# Reworking a minibinder against an Inovirus Gp2 family protein

A single phenylalanine stands out on the helical face where this binder docks: it is the only one there, set among leucines, a tyrosine, and many arginines and lysines. The target is an Inovirus Gp2 family protein from Gammaproteobacteria, possibly one domain of it.

Target sequence: MDLPINAKEARPVYLEMLTAIKQQIDAIQTHSPRVLLFRLDVRLDRYTDDNKPISRFIHKLTKWITKTYGGPVGYLWAREQDTAPAQHYHLIIMVNGKKVRYPSRIIDKADQIATGWEWPITGKAENCYYDIRPGDTEAYRAAFRRASYLAKVRTKGGKGKTANNYGRSNIKPKSA

Starting binder, 64 residues: MSLAELIEKALSKLFGADPKFIKRVKSKIKEFEKKISGMSEDEADDEFVDFFFEISEEREKYKQ

Structure prediction before any mutation:
Amino acid sequence: MDLPINAKEARPVYLEMLTAIKQQIDAIQTHSPRVLLFRLDVRLDRYTDDNKPISRFIHKLTKWITKTYGGPVGYLWAREQDTAPAQHYHLIIMVNGKKVRYPSRIIDKADQIATGWEWPITGKAENCYYDIRPGDTEAYRAAFRRASYLAKVRTKGGKGKTANNYGRSNIKPKSA
Amino acid sequence: MSLAELIEKALSKLFGADPKFIKRVKSKIKEFEKKISGMSEDEADDEFVDFFFEISEEREKYKQ
């Protein structure tokens, strides 16, 4: 058995991530009915056993977004199994779509944060974003399908004991 | 844990513990499990997305 792990063995984590993505989109929409969702990739030029770099990065980025545009700010990230010398994270970011029409200024800030730490961001060539208006089922479906690709990012065993496969925001739905 | 049980757990996280709702959609969960059993991973992933939307629509009807 020299092949990668069977997809069926990864189903619990896949379902957990899929559920988390939907849960966070839905929760954000109770606070901010219009949501802008976009993808971001972060590469580090070194390896760490933990996920402190991405946690620190997302903390700084979400704090800046909240100060600049208001909140809440949703996110999920997934750590890709790459070679040992490098780490690659796939992210989705969700923000108030009334305040943010395009992700470019946020992407610029993300690059600024990463560059200040001497770790370049290897952004995706496709900087797709999705404008999810209240009641727009087709926009929601497209955004969710795109975000679901994070759940396809699978890690194999063999990482340090502190490394997680993914991280996420925990925005609670607003009471009706 | 079977795939159906994992799906029920995910739905409970999504919509809250609600045995009546789970009973309402149990046949859809079983049908979905059968539908994807022969699929490639990529095909099954696409079906999961569509399934989540199908169940979300049932949830809205149920709440009414």
């Amino acid at each position: 058995m020299d092949l990668p792990i069977n997809a069926k063995e990864a189903r619990p984590v896949y379902l957990e991530m899929l559920t988390a993505i939907k849960q966070q989109i839905d929760a954000i929409q109770t606070h901010s009915p219009r949501v802008l969702l976009f993808r971001l990739d972060v590469r580090l030029d070194r390896y760490t056993d933990d996920n402190k770099p991405i946690s620190r990065f997302i903390h700084k980025l979400t704090k800046w977004i909240t100060k600049t545009y208001g909140g809440p700010v949703g996110y999920l990230w997934a750590r890709e199994q790459d070679t040992a010398p490098a780490q690659h994270y796939h992210l989705i970011i969700m923000v108030n779509g009334k305040k943010v029409r395009y992700p470019s200024r946020i992407i610029d800030k993300a690059d600024q944060i990463a560059t200040g730490w001497e770790w370049p961001i290897t952004g995706k060539a496709e900087n797709c974003y999705y404008d999810i208006r209240p009641g727009d089922t087709e926009a929601y479906r497209a955004a969710f399908r795109r975000a679901s690709y994070l759940a396809k990012v699978r890690t194999k065993g063999g990482k340090g004991k502190t490394a997680n496969n993914y991280g996420r925001s925990n925005i609670k739905p607003k009471s009706a | 844990m079977s795939l159906a049980e994992l799906i029920e757990k995910a739905l409970s996280k999504l919509f809250g513990a609600d045995p009546k709702f789970i009973k309402r959609v149990k046949s859809k969960i079983k049908e979905f499990e059968k539908k994807i059993s022969g699929m490639s991973e990529d095909e099954a992933d696409d079906e999961f997305v569509d399934f989540f939307f199908e169940i979300s629509e049932e949830r809205e009807k149920y709440k009414q």

That phenylalanine is F144. Nearby lie target residues L15 and L18, with K22, R141 and R145 supplying positive charge. Binder helices 1 and 3 make most of the contacts. In the starting design, F52 and F53 reach F144, while D50 pairs with R145 and E57 with R141.

Structures and outcomes alike are computed: a prediction model's score for the interface, not a laboratory assay, settles each comparison. Each candidate was built on the working design, the best so far, and replaced it only by scoring above it.

1. The first candidate carried F to H at position 52, on helix 3. It scored far below the starting design, which remained the working design. F52 had packed on target residues L15, L18 and F144. H52 kept only L18 of these, adding K22 and hydrogen bonds to T19's side chain and backbone. Histidine's polarity probably suits this greasy patch poorly, though the whole predicted pose also shifted.

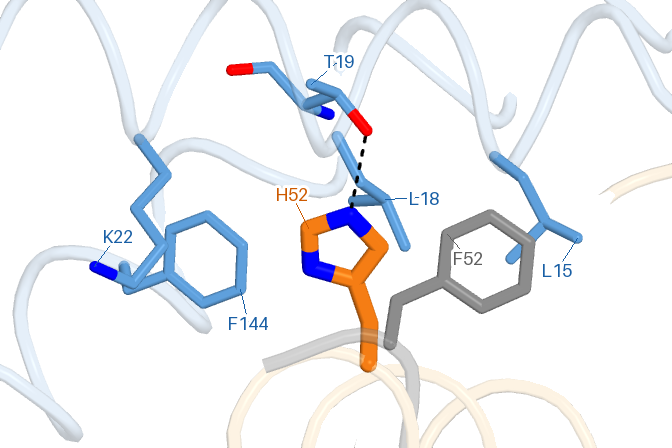
F to H at position 52, with the old side chain in gray, the new one in orange, and target residues L15, L18, T19, K22 and F144 in blue; the old binder is laid onto the new pose. Here and below, any dashes link polar atoms that lie close in one sampled model; some don't hold up in repeat predictions, and the text doesn't count them.

2. Next came L to V at position 14, on helix 1, and the candidate scored below the working design. L14 had packed on target residues T19, K22 and Q23; V14 held the first two and lost Q23. The likely reason is size: valine is shorter and covers less.

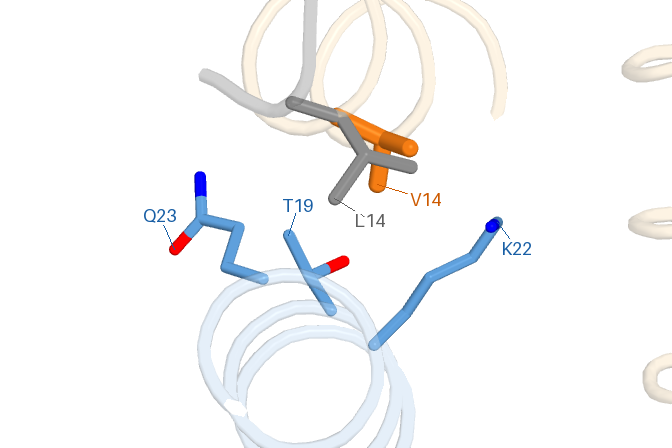
L to V at position 14, shown with target residues T19, K22 and Q23.

3. On helix 3, F to L at position 53 was tried. This candidate scored above the working design and was carried forward. L53 packed on the same target residues as F53 had: Y140, R141 and F144. The swapped position's own contacts therefore don't explain the gain. Nearby, F52 picked up packing on T19 and K22, while D45 lost a salt bridge with R154.

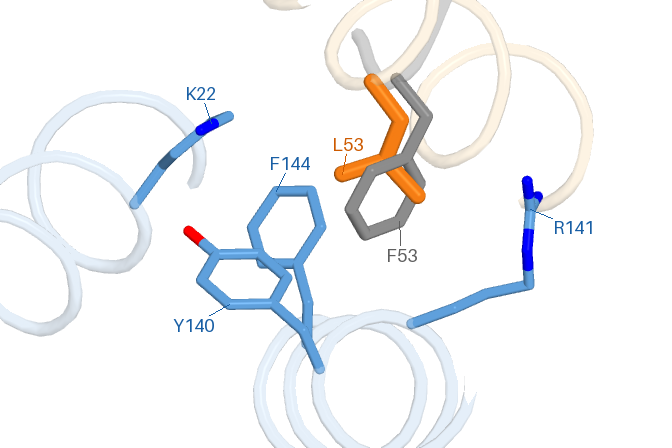
F to L at position 53, shown with target residues K22, Y140, R141 and F144.

4. The swap here was D to E at position 50, also on helix 3. Scoring above the working design, it too was carried forward. D50 had been paired with target residue R141; E50 paired with R145 instead, and binder residue E57 took up R141. D46 gave up its own salt bridge with R145. Glutamate keeps the negative charge on a longer side chain, which may help the binder's acids serve both arginines.

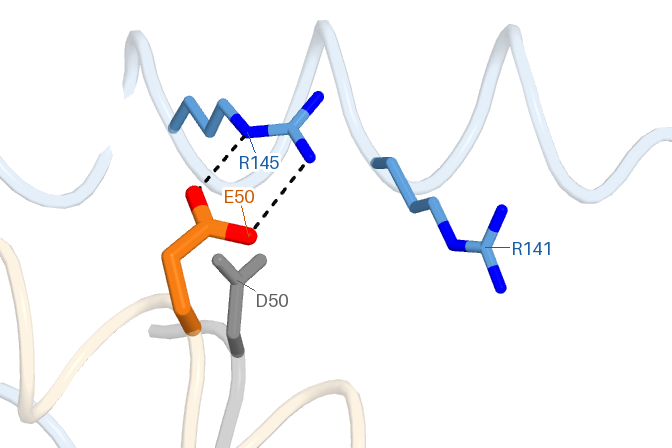
D to E at position 50, shown with target residues R141 and R145.

5. Two helix 3 swaps were made together: L to Y at position 53 and E to Q at position 57. The candidate scored far below the working design. L53 had packed on target residues Y140, R141, F144 and R145, whereas Y53 touched only T137 and R141. E57 lost its salt bridge with R141, and Q57 found no steady contact. Glutamine has no charge to offer an arginine, but the two swaps' effects cannot be separated.

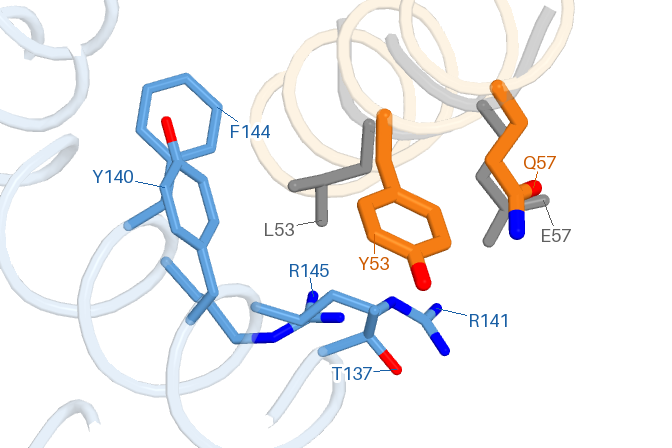
L to Y at position 53 and E to Q at position 57, shown with target residues T137, Y140, R141, F144 and R145.

6. This candidate paired L to Y at position 6, on helix 1, with L to E at position 53. Its score fell far below that of the working design. Y6 still packed on target residue P12, as L6 had. E53 gained a salt bridge with K22 and kept Y140, R141 and F144, losing only R145. The contact changes alone don't account for so large a drop. A charged side chain beside F144 may be costly, but either swap could be responsible.

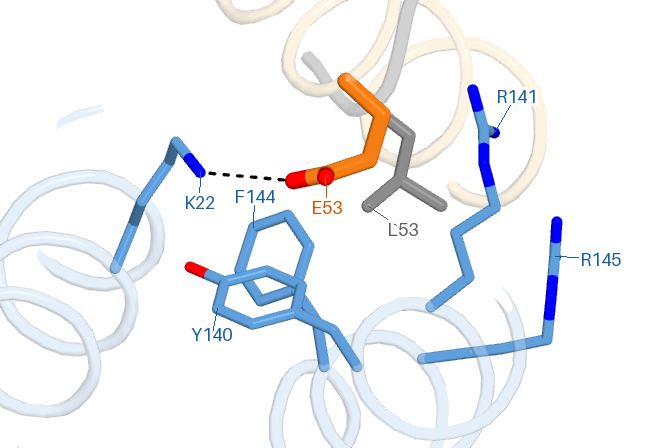
L to E at position 53, shown with target residues K22, Y140, R141, F144 and R145.

7. D to V at position 45, on helix 3, scored far below the working design. D45 had formed a salt bridge with target residue R11, and its backbone had hydrogen-bonded to Y14. V45 lost both, keeping only the packing on Y14 and K152. Valine is small and nonpolar, so its side chain probably could not make up for the lost polar contact.

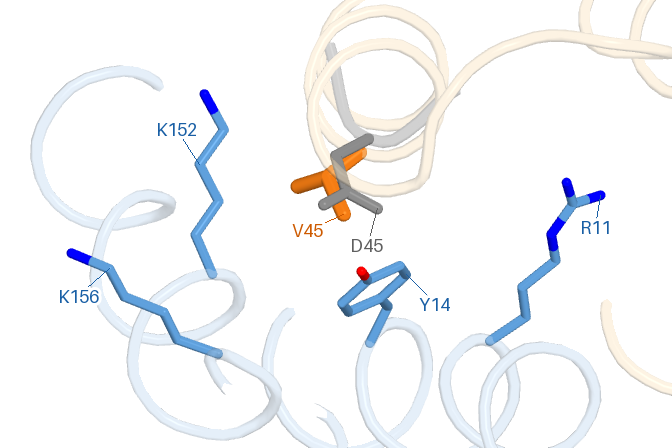
D to V at position 45, shown with target residues R11, Y14, K152 and K156.

8. At the same position, D to Y came out level with the working design, which was kept. Y45 also lost the R11 salt bridge and the backbone hydrogen bond to Y14. In exchange, it packed on target residues Y14, A151 and K152, and its side chain hydrogen-bonded to the backbone of S148. Tyrosine's larger, partly polar side chain plausibly offset the missing charge.

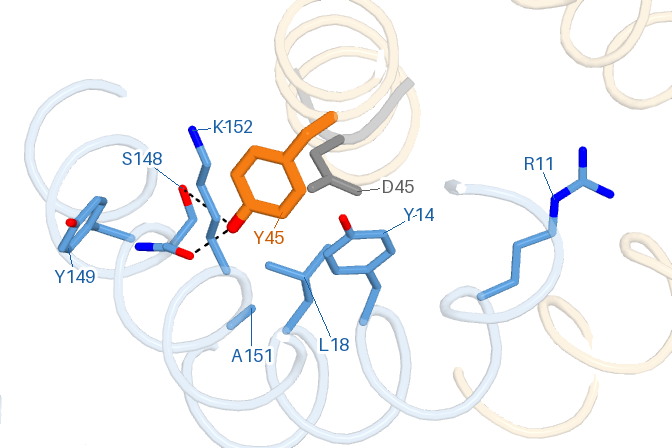
D to Y at position 45, shown with target residues R11, Y14, L18, S148, Y149, A151 and K152.

9. For E to A at position 41, near the start of helix 3, the score was again about the same as the working design's, and nothing was carried forward. E41 had made only slight contact with target residues A10 and R11, and A41 still grazed R11. With so little contact at stake, a small effect is unsurprising.

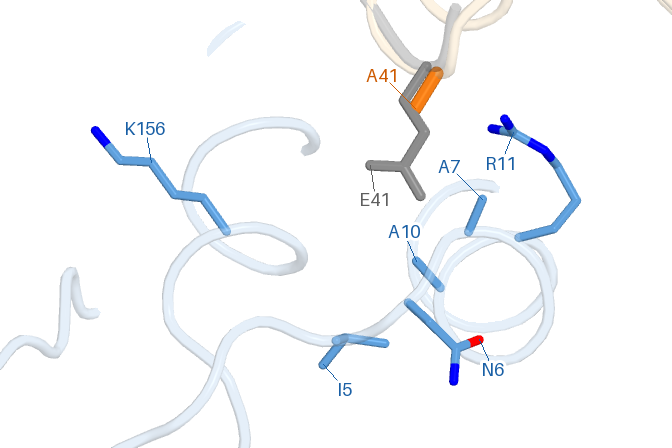
E to A at position 41, shown with target residues I5, N6, A7, A10, R11 and K156.

10. D to Y at position 45 returned, now joined by F to M at position 52. The pair scored above the working design and was carried forward. This time Y45 kept the backbone hydrogen bond to target residue Y14, packed on Y14, K152 and T155, and hydrogen-bonded to T155. M52 gave up L15 but held L18 and F144, adding T19 and K22. Since D to Y alone had come out level, the gain seems to need M52, by itself or in combination; F to M was not tested alone.

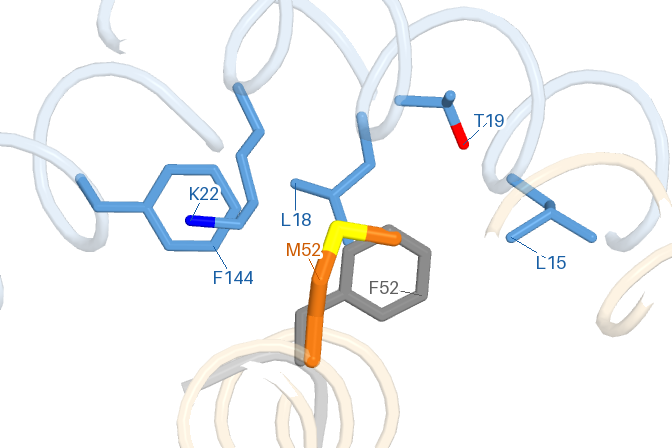
F to M at position 52, shown with target residues L15, L18, T19, K22 and F144.

11. F to T at position 15, on helix 1, was combined with Y to M at position 45. The result scored below the working design. F15 had packed on target residue K22; T15 had no steady contact. M45 packed widely, on Y14, L18, S148, A151 and K152, but lost the hydrogen bonds to Y14 and T155. Methionine's side chain cannot replace tyrosine's hydroxyl, one possible reason, though the shares of the two swaps are unknown.

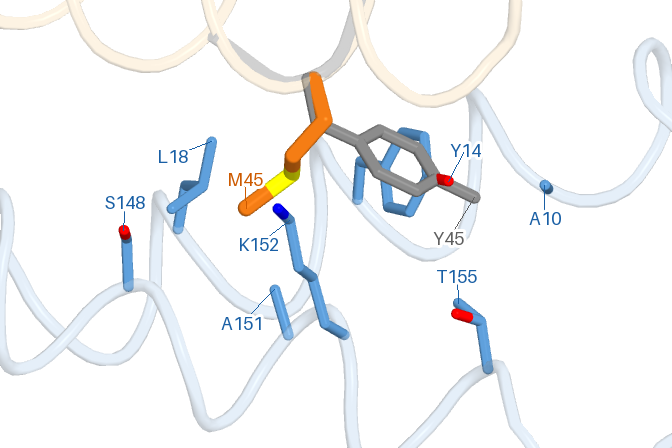
Y to M at position 45, shown with target residues A10, Y14, L18, S148, A151, K152 and T155.

12. Two more helix 3 swaps, D to E at position 42 and F to V at position 48, gave a candidate that scored below the working design. D42 had a salt bridge with target residue K152; E42 made no steady contact, despite having the same charge. F48 had packed on R11, Y14 and L15, while V48 reached only Y14 and L18. Valine's smaller size may have contributed, but the pair leaves the blame unassigned.

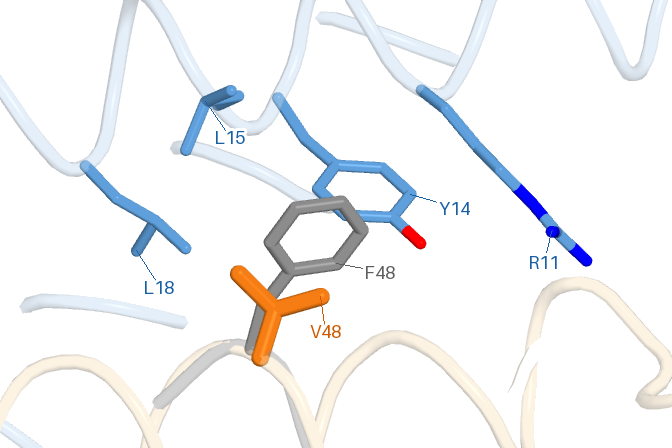
F to V at position 48, shown with target residues R11, Y14, L15 and L18.

13. S to D at position 40, in the loop before helix 3, scored level with the working design, which stayed in place. Both S40 and D40 merely brushed target residue R11. Opposite charges might be expected to attract here, yet no salt bridge appeared in the model.

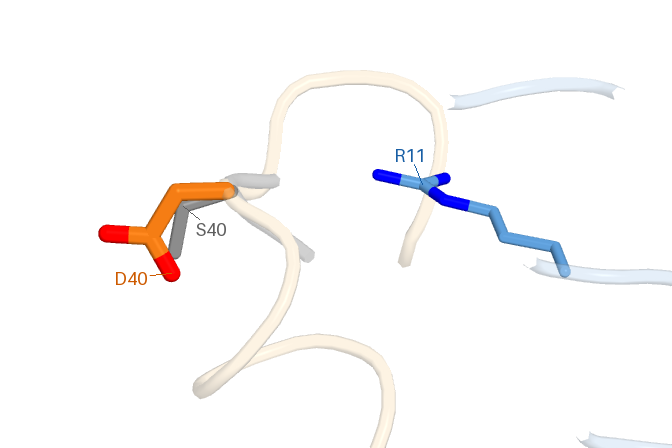
S to D at position 40, shown with target residue R11.

14. L to R at position 3, early in helix 1, sent the score far below the working design's. L3 had made slight contact with target residue L15; R3 packed on K8, E9 and A10 instead. The pose shifted, and contacts elsewhere were lost, including F15's packing on K22 and I36's backbone hydrogen bond to R11. Adding positive charge to a strongly basic site is a plausible cause.

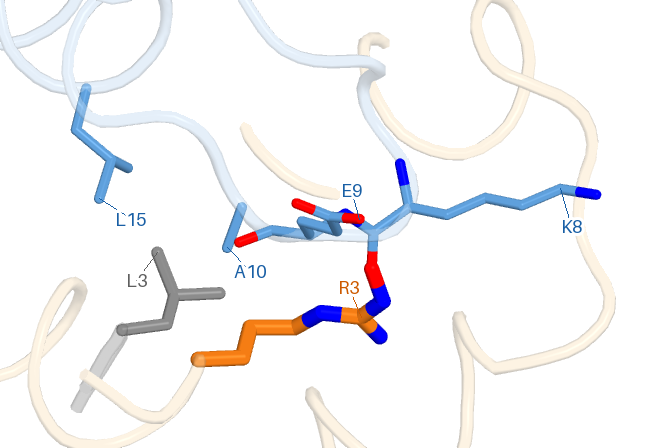
L to R at position 3, shown with target residues K8, E9, A10 and L15.

15. With M to L at position 52, the candidate and the working design scored about the same, so M52 stayed. L52 kept the packing on target residues L18 and F144 but lost T19 and K22. Both side chains are flexible and nonpolar, which may be why the exchange mattered little.

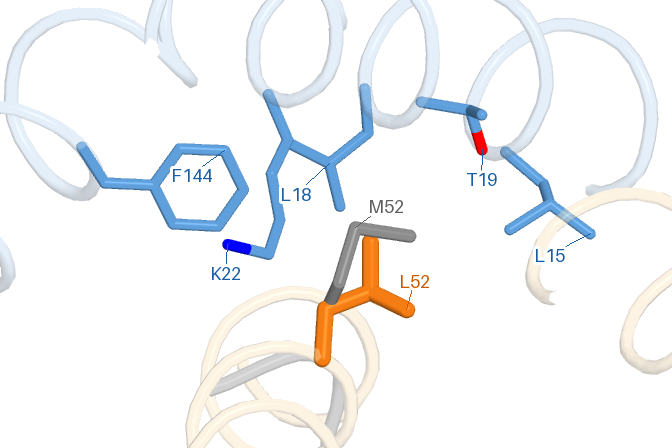
M to L at position 52, shown with target residues L15, L18, T19, K22 and F144.

16. E to K at position 41 scored below the working design. In this background E41 packed on target residue R11 and formed a salt bridge with it. K41 lost both and only grazed N6 and A10. Lysine and arginine are both positively charged, so repulsion probably contributed.

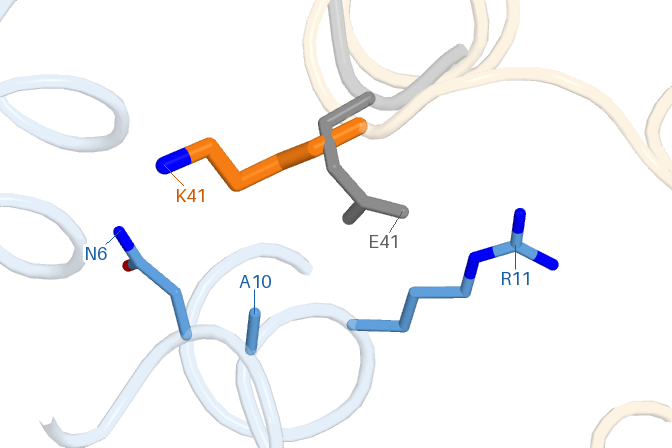
E to K at position 41, shown with target residues N6, A10 and R11.

The overall best was therefore the candidate that brought in Y45 and M52, on top of L53 and E50. It is predicted to score far above the starting design.

Final binder: MSLAELIEKALSKLFGADPKFIKRVKSKIKEFEKKISGMSEDEAYDEFVEFMLEISEEREKYKQ

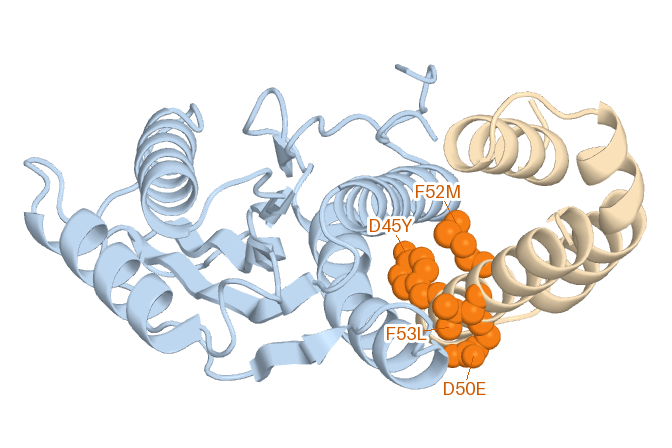
The whole final complex, with the target in pale blue, the binder in pale orange, and the side chains that differ from the start as orange spheres.

What does this target want from a binder? Around F144 and L18, the predictions favor nonpolar side chains at positions 52 and 53. Methionine and leucine scored alike at 52, while histidine there fared far worse. Leucine improved on phenylalanine at 53; tyrosine and glutamate appeared there only in paired swaps that scored far lower, so the case against them is less certain. Leucine is favored over valine at position 14, which covers T19, K22 and Q23.

The target's basic residues call for acids. Glutamate is favored at position 50, where it meets R145. In the final model E57 pairs with R141, D42 with K152 and E41 with R11, although the evidence for 57 and 42 comes only from paired swaps. At 41, alanine was tolerated in an earlier background, but lysine was not in the later one. Position 45 favors a side chain that can make polar contacts as well as pack: aspartate and tyrosine did better than valine, and methionine, tested only in a pair, also fell short.

The predictions advise against adding positive charge at positions 3 and 41, or trimming the leucine at 14. Keeping phenylalanine at 15 and 48 looks prudent, though neither was tested alone. Whether any of these designs really binds remains unknown.